# Nanobody mutations against a DUF211 domain-containing protein from Nitrososphaerota

Target sequence: MPEGSKIAISKIVFDILKPHIPPLVDFVTEIASVSGLEKVDATIVEVDADTDTVKLVVEGNDINLEKLKEVIKKTGAVIHSIDQVVAVKR

Starting nanobody (both chains numbered sequentially): QVQLVESGGGLAQAGGSLRLSCAASGRLSSDAFTAWFRQPPGKEREFVAAGRFPYGYTYYADSVKGRFTISRDNAKNTVYLQMNSLKPEDTAVYYCAALDYDYSGSGRGYSYWGQGTQVTVSS

All structures and binding outcomes here are computed predictions, unsupported by any affinity measurement.

## 1. Y55G/Y101S/G107P

The mutant Y55G/Y101S/G107P was predicted to bind far better than the starting design and became the incumbent. Locally, it gave up contacts: Y55 in CDR2 had rested against target K73 and K74, while in CDR3, Y101 and G107 had hydrogen-bonded to target G76 and T51. However, the nanobody shifted. Its Y57 gained a hydrogen bond to target E30, and its Y59 exchanged one with target D26 for one with the T75 backbone. This repositioning may explain the gain.

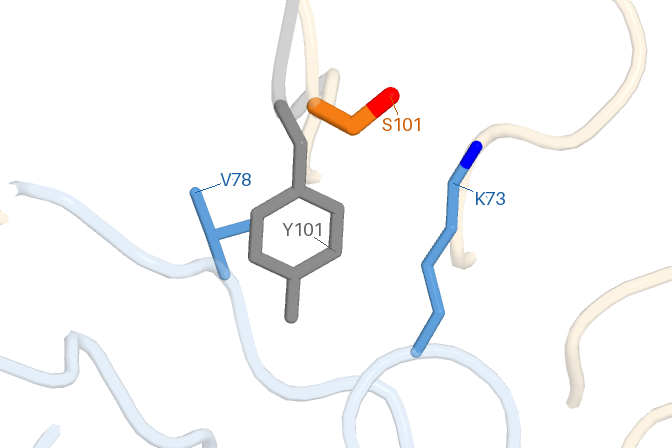
Y101S near target K73 and V78, with the old binder overlaid on the new pose (old side chain gray, new orange, target blue). Throughout, dashed lines are the polar contacts of just the one model drawn; the text follows the consensus of the predictions, so the two can differ.

## 2. Y59L/S101M/G109L

With Y59L/S101M/G109L, computed binding fell sharply, and no reliable complex emerged. Leucine could not reproduce the hydrogen bond from Y59 to the target T75 backbone, and might have covered I21 and P22 less well. The enlarged CDR3 residues could also have contributed.

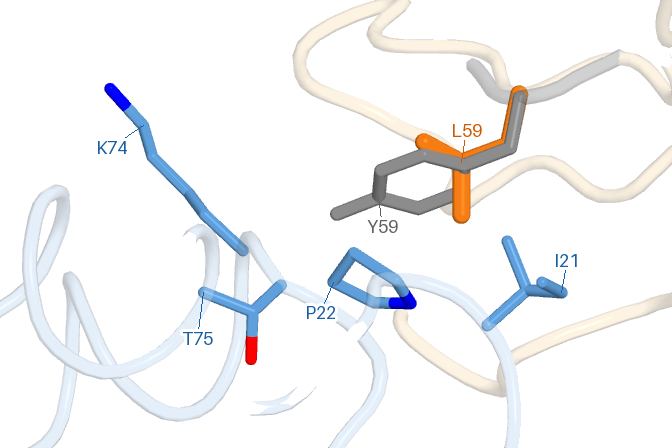
Y59L overlaid on the earlier pose, beside target I21, P22, K74 and T75.

## 3. D31E/L99I/Y110F

D31E/L99I/Y110F was inferior by the score. E31 in CDR1 preserved the salt bridge to target K73, and F110 in CDR3 still met target D50 and T51. Isoleucine at CDR3 position 99, which branches closer to the backbone than leucine, lost target P19, a possible but unisolated cause.

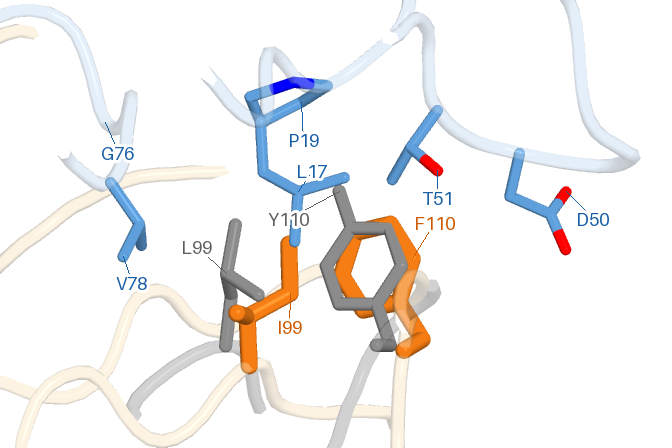
L99I and Y110F among target L17, P19, D50, T51 and V78.

## 4. Y57R

The modelled interface deteriorated with Y57R. Arginine formed a salt bridge to target E30 but surrendered the tyrosine's packing against E30, K74 and T75, along with a main-chain hydrogen bond to K74. Charge pairing apparently could not replace a ring lying against the target helices.

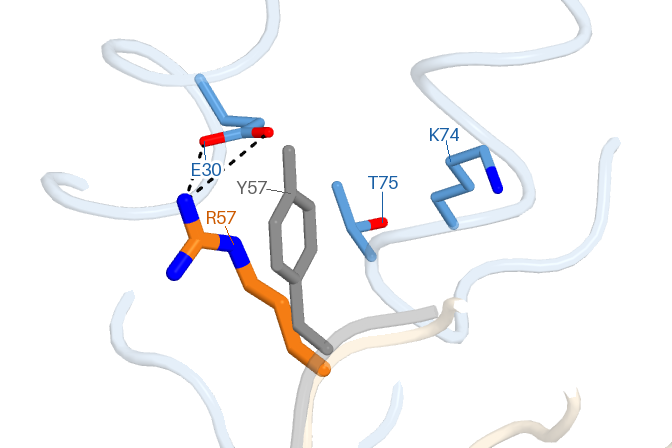
Y57R with target E30, K74 and T75.

## 5. D31L/L99F/G109I

D31L/L99F/G109I was predicted to be strongly deleterious, and its placement was uncertain. L31 could not keep the salt bridge to target K73, while F99 and I109 both added bulk near target L17. Lost charge pairing and crowding were both plausible explanations.

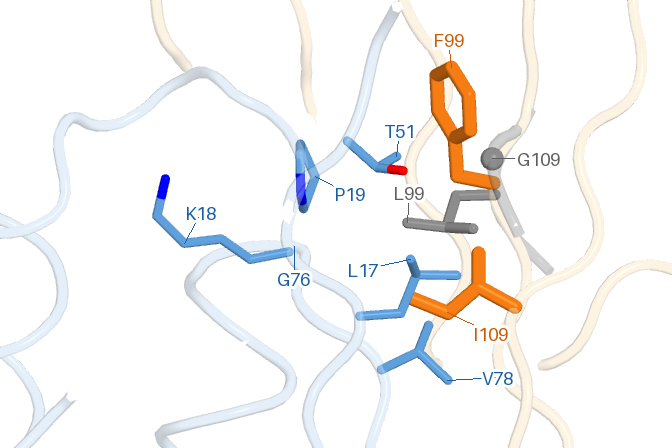
G109I and L99F overlaid on the earlier pose, near target L17, P19, T51 and V78.

## 6. G55E/Y57F/Y59F

Computed binding went down for G55E/Y57F/Y59F. Both phenylalanines retained their packing, but without hydroxyls they lost the hydrogen bonds to target E30 and the T75 backbone. E55 also brought a negative charge close to target E70, so repulsion may have shared the blame.

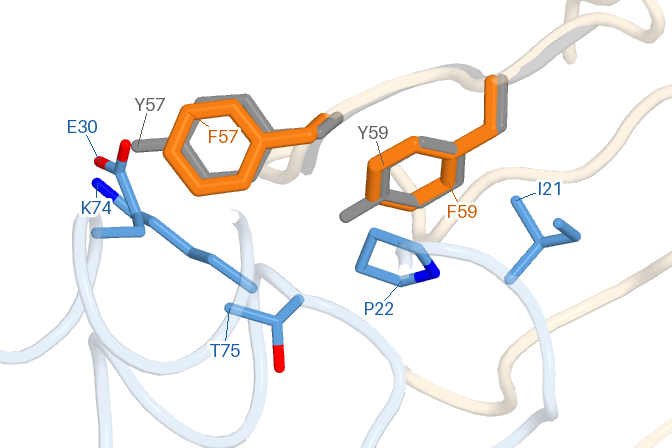
Y57F and Y59F against target I21, P22, E30, K74 and T75.

## 7. F33Y/S101T/G109L

F33Y/S101T/G109L was superior by the score and replaced the incumbent. In CDR1, Y33 kept the ring contacts with target P19 and G76 and added a hydrogen bond to the I21 backbone. T101 settled against target V78, and L109 reached L17, T51 and V78, which glycine had at most grazed. Binder Y59 took over the E30 hydrogen bond from Y57, relinquishing its own to T75, and the salt bridge between binder R45 and target D50 disappeared. The added polar and hydrophobic contacts probably outweighed these losses.

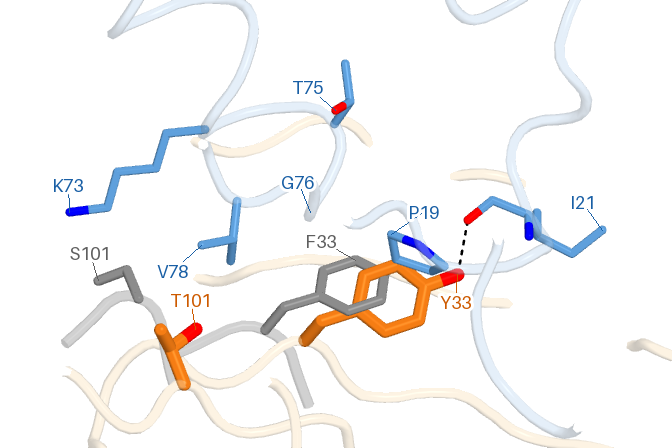
F33Y and S101T with target P19, I21, G76 and V78.

## 8. S106P

S106P was predicted to be neutral, so the incumbent stayed. This CDR3 serine had rested against target H80, which proline only brushed, suggesting that the contact contributed little.

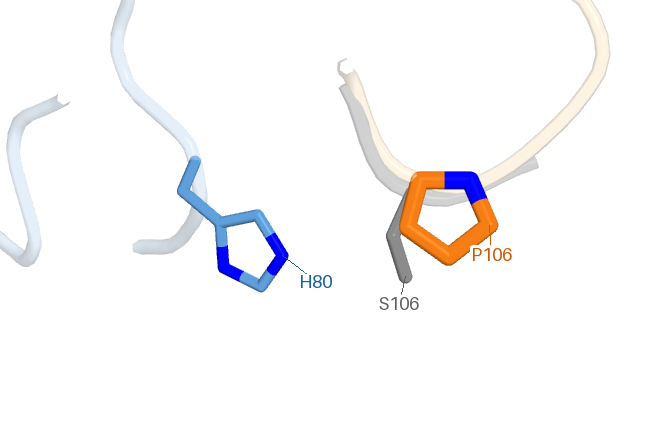
S106P beside target H80.

## 9. L109P

The L109P mutant was predicted to bind far worse. Proline made no lasting contact where leucine had bridged target L17, T51 and V78, and binder P107 also lost target H80. The short, constrained ring probably left this largely nonpolar patch uncovered and may have distorted CDR3.

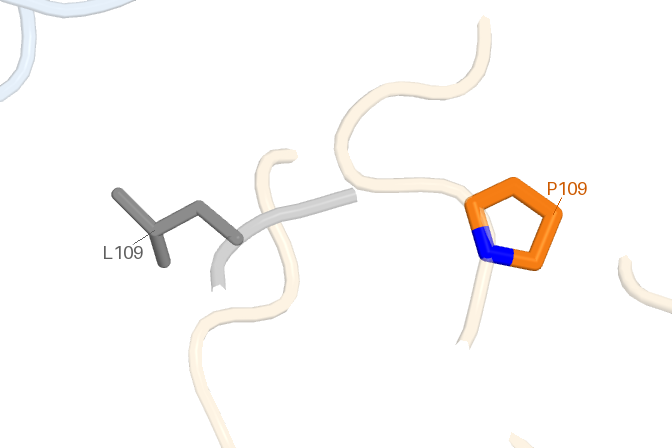
L109P, with the old binder overlaid on the new pose and no target residue near enough to draw.

## 10. G55P/S106F/S111K

G55P/S106F/S111K was far inferior by the score and yielded no trustworthy binding mode. S111 in CDR3 had hydrogen-bonded to target D50, a fit that the longer lysine might have missed despite its complementary charge. Proline could also have strained CDR2, or phenylalanine crowded the target surface.

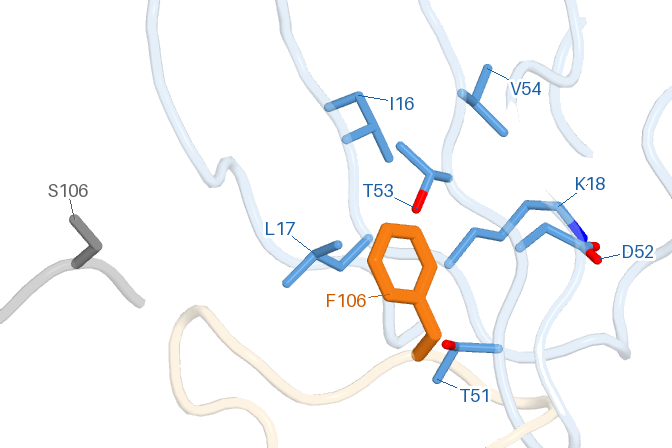
S106F overlaid on the earlier pose, near target L17, K18, T51 and D52.

## 11. T101N/S106T/S111G

Under T101N/S106T/S111G, the modelled interface deteriorated severely. N101 still touched target V78, but T106 lost H80 and G111 could not hydrogen-bond to D50 as serine had. Since weakening the H80 contact had been tolerated before, the missing hydroxyl at 111 was a likelier culprit, though the more polar residue at 101 may also have mattered.

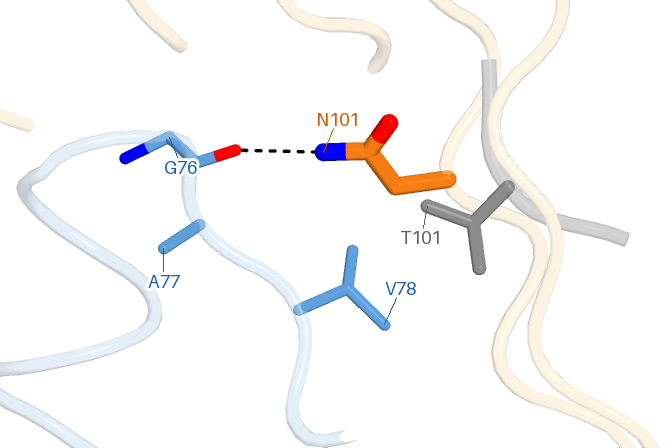
T101N beside target G76, A77 and V78.

## 12. Y33N/Y57Q/Y59H

Computed binding dropped steeply with Y33N/Y57Q/Y59H, and the nanobody could not be placed reliably. The tyrosines had covered target P19, I21, P22, E30, V71 and K74 through G76. Their smaller, polar replacements could form hydrogen bonds in principle but presumably lacked the necessary reach and surface.

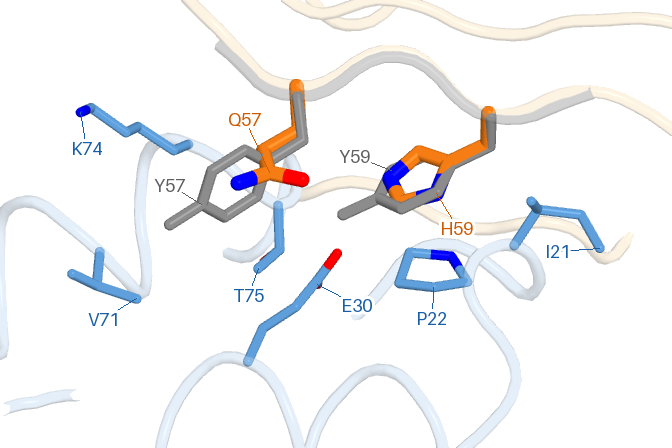
Y57Q and Y59H overlaid on the earlier pose, with target I21, P22, E30, V71, K74 and T75.

## 13. L109I

L109I was predicted to be beneficial and was carried forward. Isoleucine met the same target residues as leucine: L17, T51 and V78. Elsewhere, binder D31, L99 and Y103 gained packing against target K73, D50 and V78, respectively, and binder R52 no longer lay close to the like charge of K73. The branched side chain may have seated CDR3 more snugly.

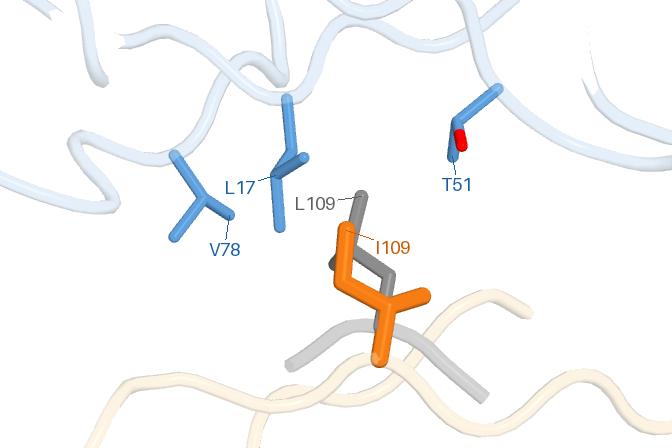
L109I against target L17, T51 and V78.

## 14. S111Y

S111Y sent computed binding far down. Tyrosine touched target D50 but lost the serine's hydrogen bond, while binder L99 and I109 withdrew from target D50 and T51, respectively. Together with the glycine and lysine mutants, this suggested a need for a hydroxyl on a short side chain.

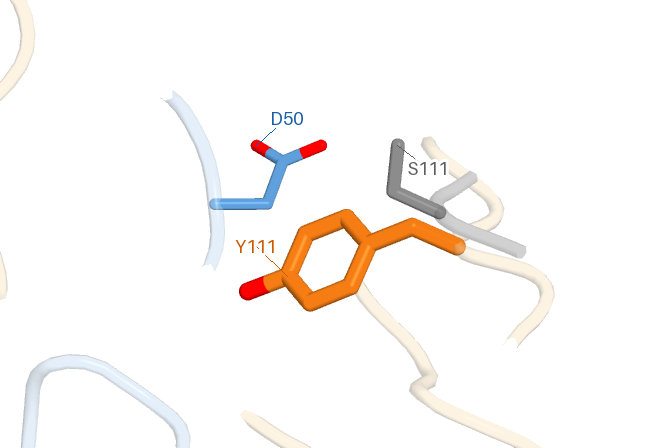
S111Y beside target D50.

## 15. R52G/Y59S/P107G

The R52G/Y59S/P107G mutant was predicted to bind much worse, with no dependable pose. R52 in CDR2 had hydrogen-bonded to the backbone of target K73, G76 and A77 at a helix end, where exposed carbonyls suit arginine. Glycine removed that side chain, S59 lacked the ring that covered target I21 and P22, and G107 probably loosened CDR3. Their separate costs remained unknown.

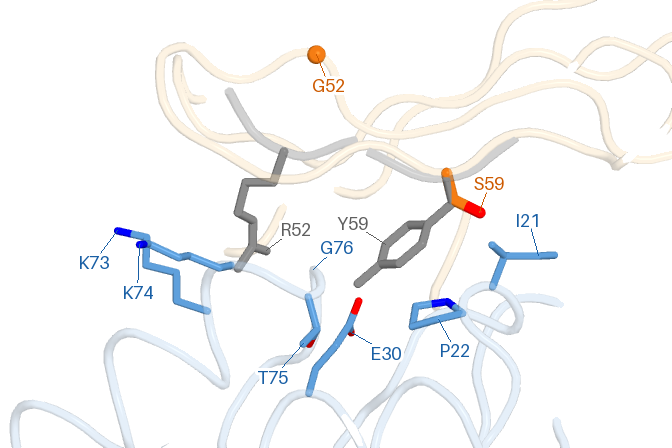
R52G and Y59S overlaid on the earlier pose, with target I21, P22, E30, K73 and G76.

## 16. Y57K/Y59H/L99H

Y57K/Y59H/L99H was predicted to be highly deleterious, again leaving the complex unresolved. It removed both CDR2 tyrosines flanking target E30 and T75 and put a polar ring where leucine had met target P19. Lost packing was a plausible cause.

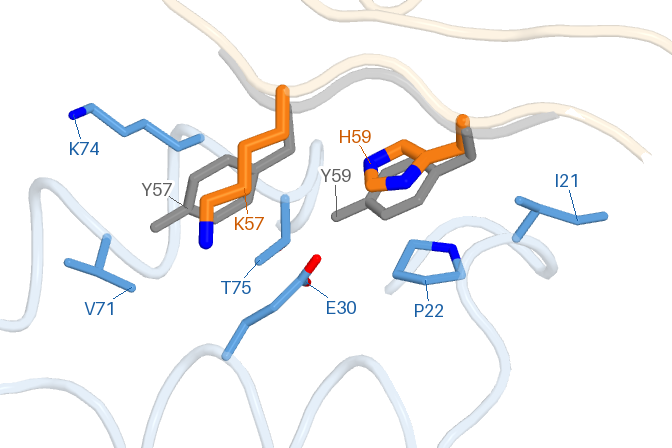
Y57K and Y59H overlaid on the earlier pose, near target I21, P22, E30, K74 and T75.

## 17. L99N

L99N was inferior by the score. Asparagine traded packing against target P19 and D50 for a hydrogen bond to the G76 backbone, and the nanobody moved. Binder D31 lost its salt bridge to target K73, while binder D102 and R45 gained bridges to K73 and D50. These polar contacts apparently did not compensate for leucine's nonpolar fit.

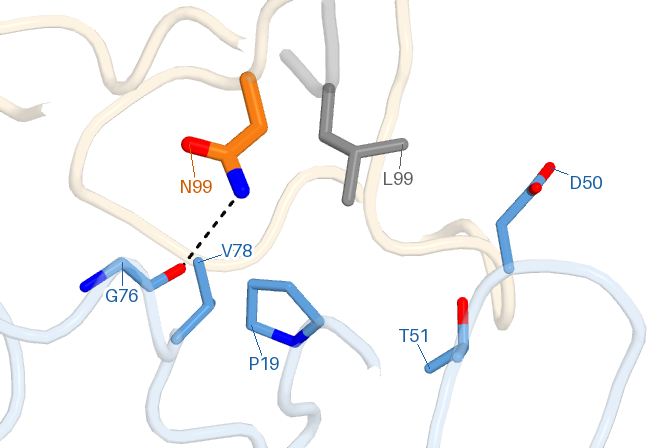
L99N among target P19, D50, T51, G76 and V78.

## What the predictions favor

The best design was the incumbent from mutant 13, carrying F33Y/Y55G/Y101T/G107P/G109I relative to the start. It was predicted to bind far better than the starting nanobody, through a confidently modelled interface.

Final sequence: QVQLVESGGGLAQAGGSLRLSCAASGRLSSDAYTAWFRQPPGKEREFVAAGRFPGGYTYYADSVKGRFTISRDNAKNTVYLQMNSLKPEDTAVYYCAALDTDYSGSPRIYSYWGQGTQVTVSS

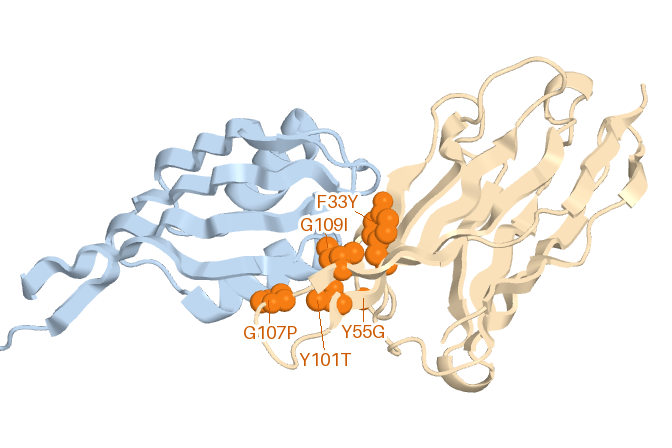
The final complex, with the target pale blue, the binder pale orange and the mutated side chains as orange spheres.

The predictions favored aromatic cover for the target surface from P19 to P22 and around E30 and T75. Binder Y33, Y57 and Y59 supplied it, with hydroxyls at 33 and 59 adding hydrogen bonds and the untested framework F47 touching target I21. Binder R52 engaged the backbone at the helix end and D31 paired with target K73, although neither was mutated alone.

In CDR3, single mutations supported leucine at 99, isoleucine over leucine at 109 for target L17, T51 and V78, and serine at 111 for target D50. T101 and Y103 added contact with target V78, and P107 with H80. Position 106 tolerated proline.

The models argued against proline at 109, tyrosine at 111, and exchanging packing for a salt bridge at 57 or a hydrogen bond at 99. Evidence against an acidic residue at 55, or against replacing Y59, came only from combined mutations and was less certain.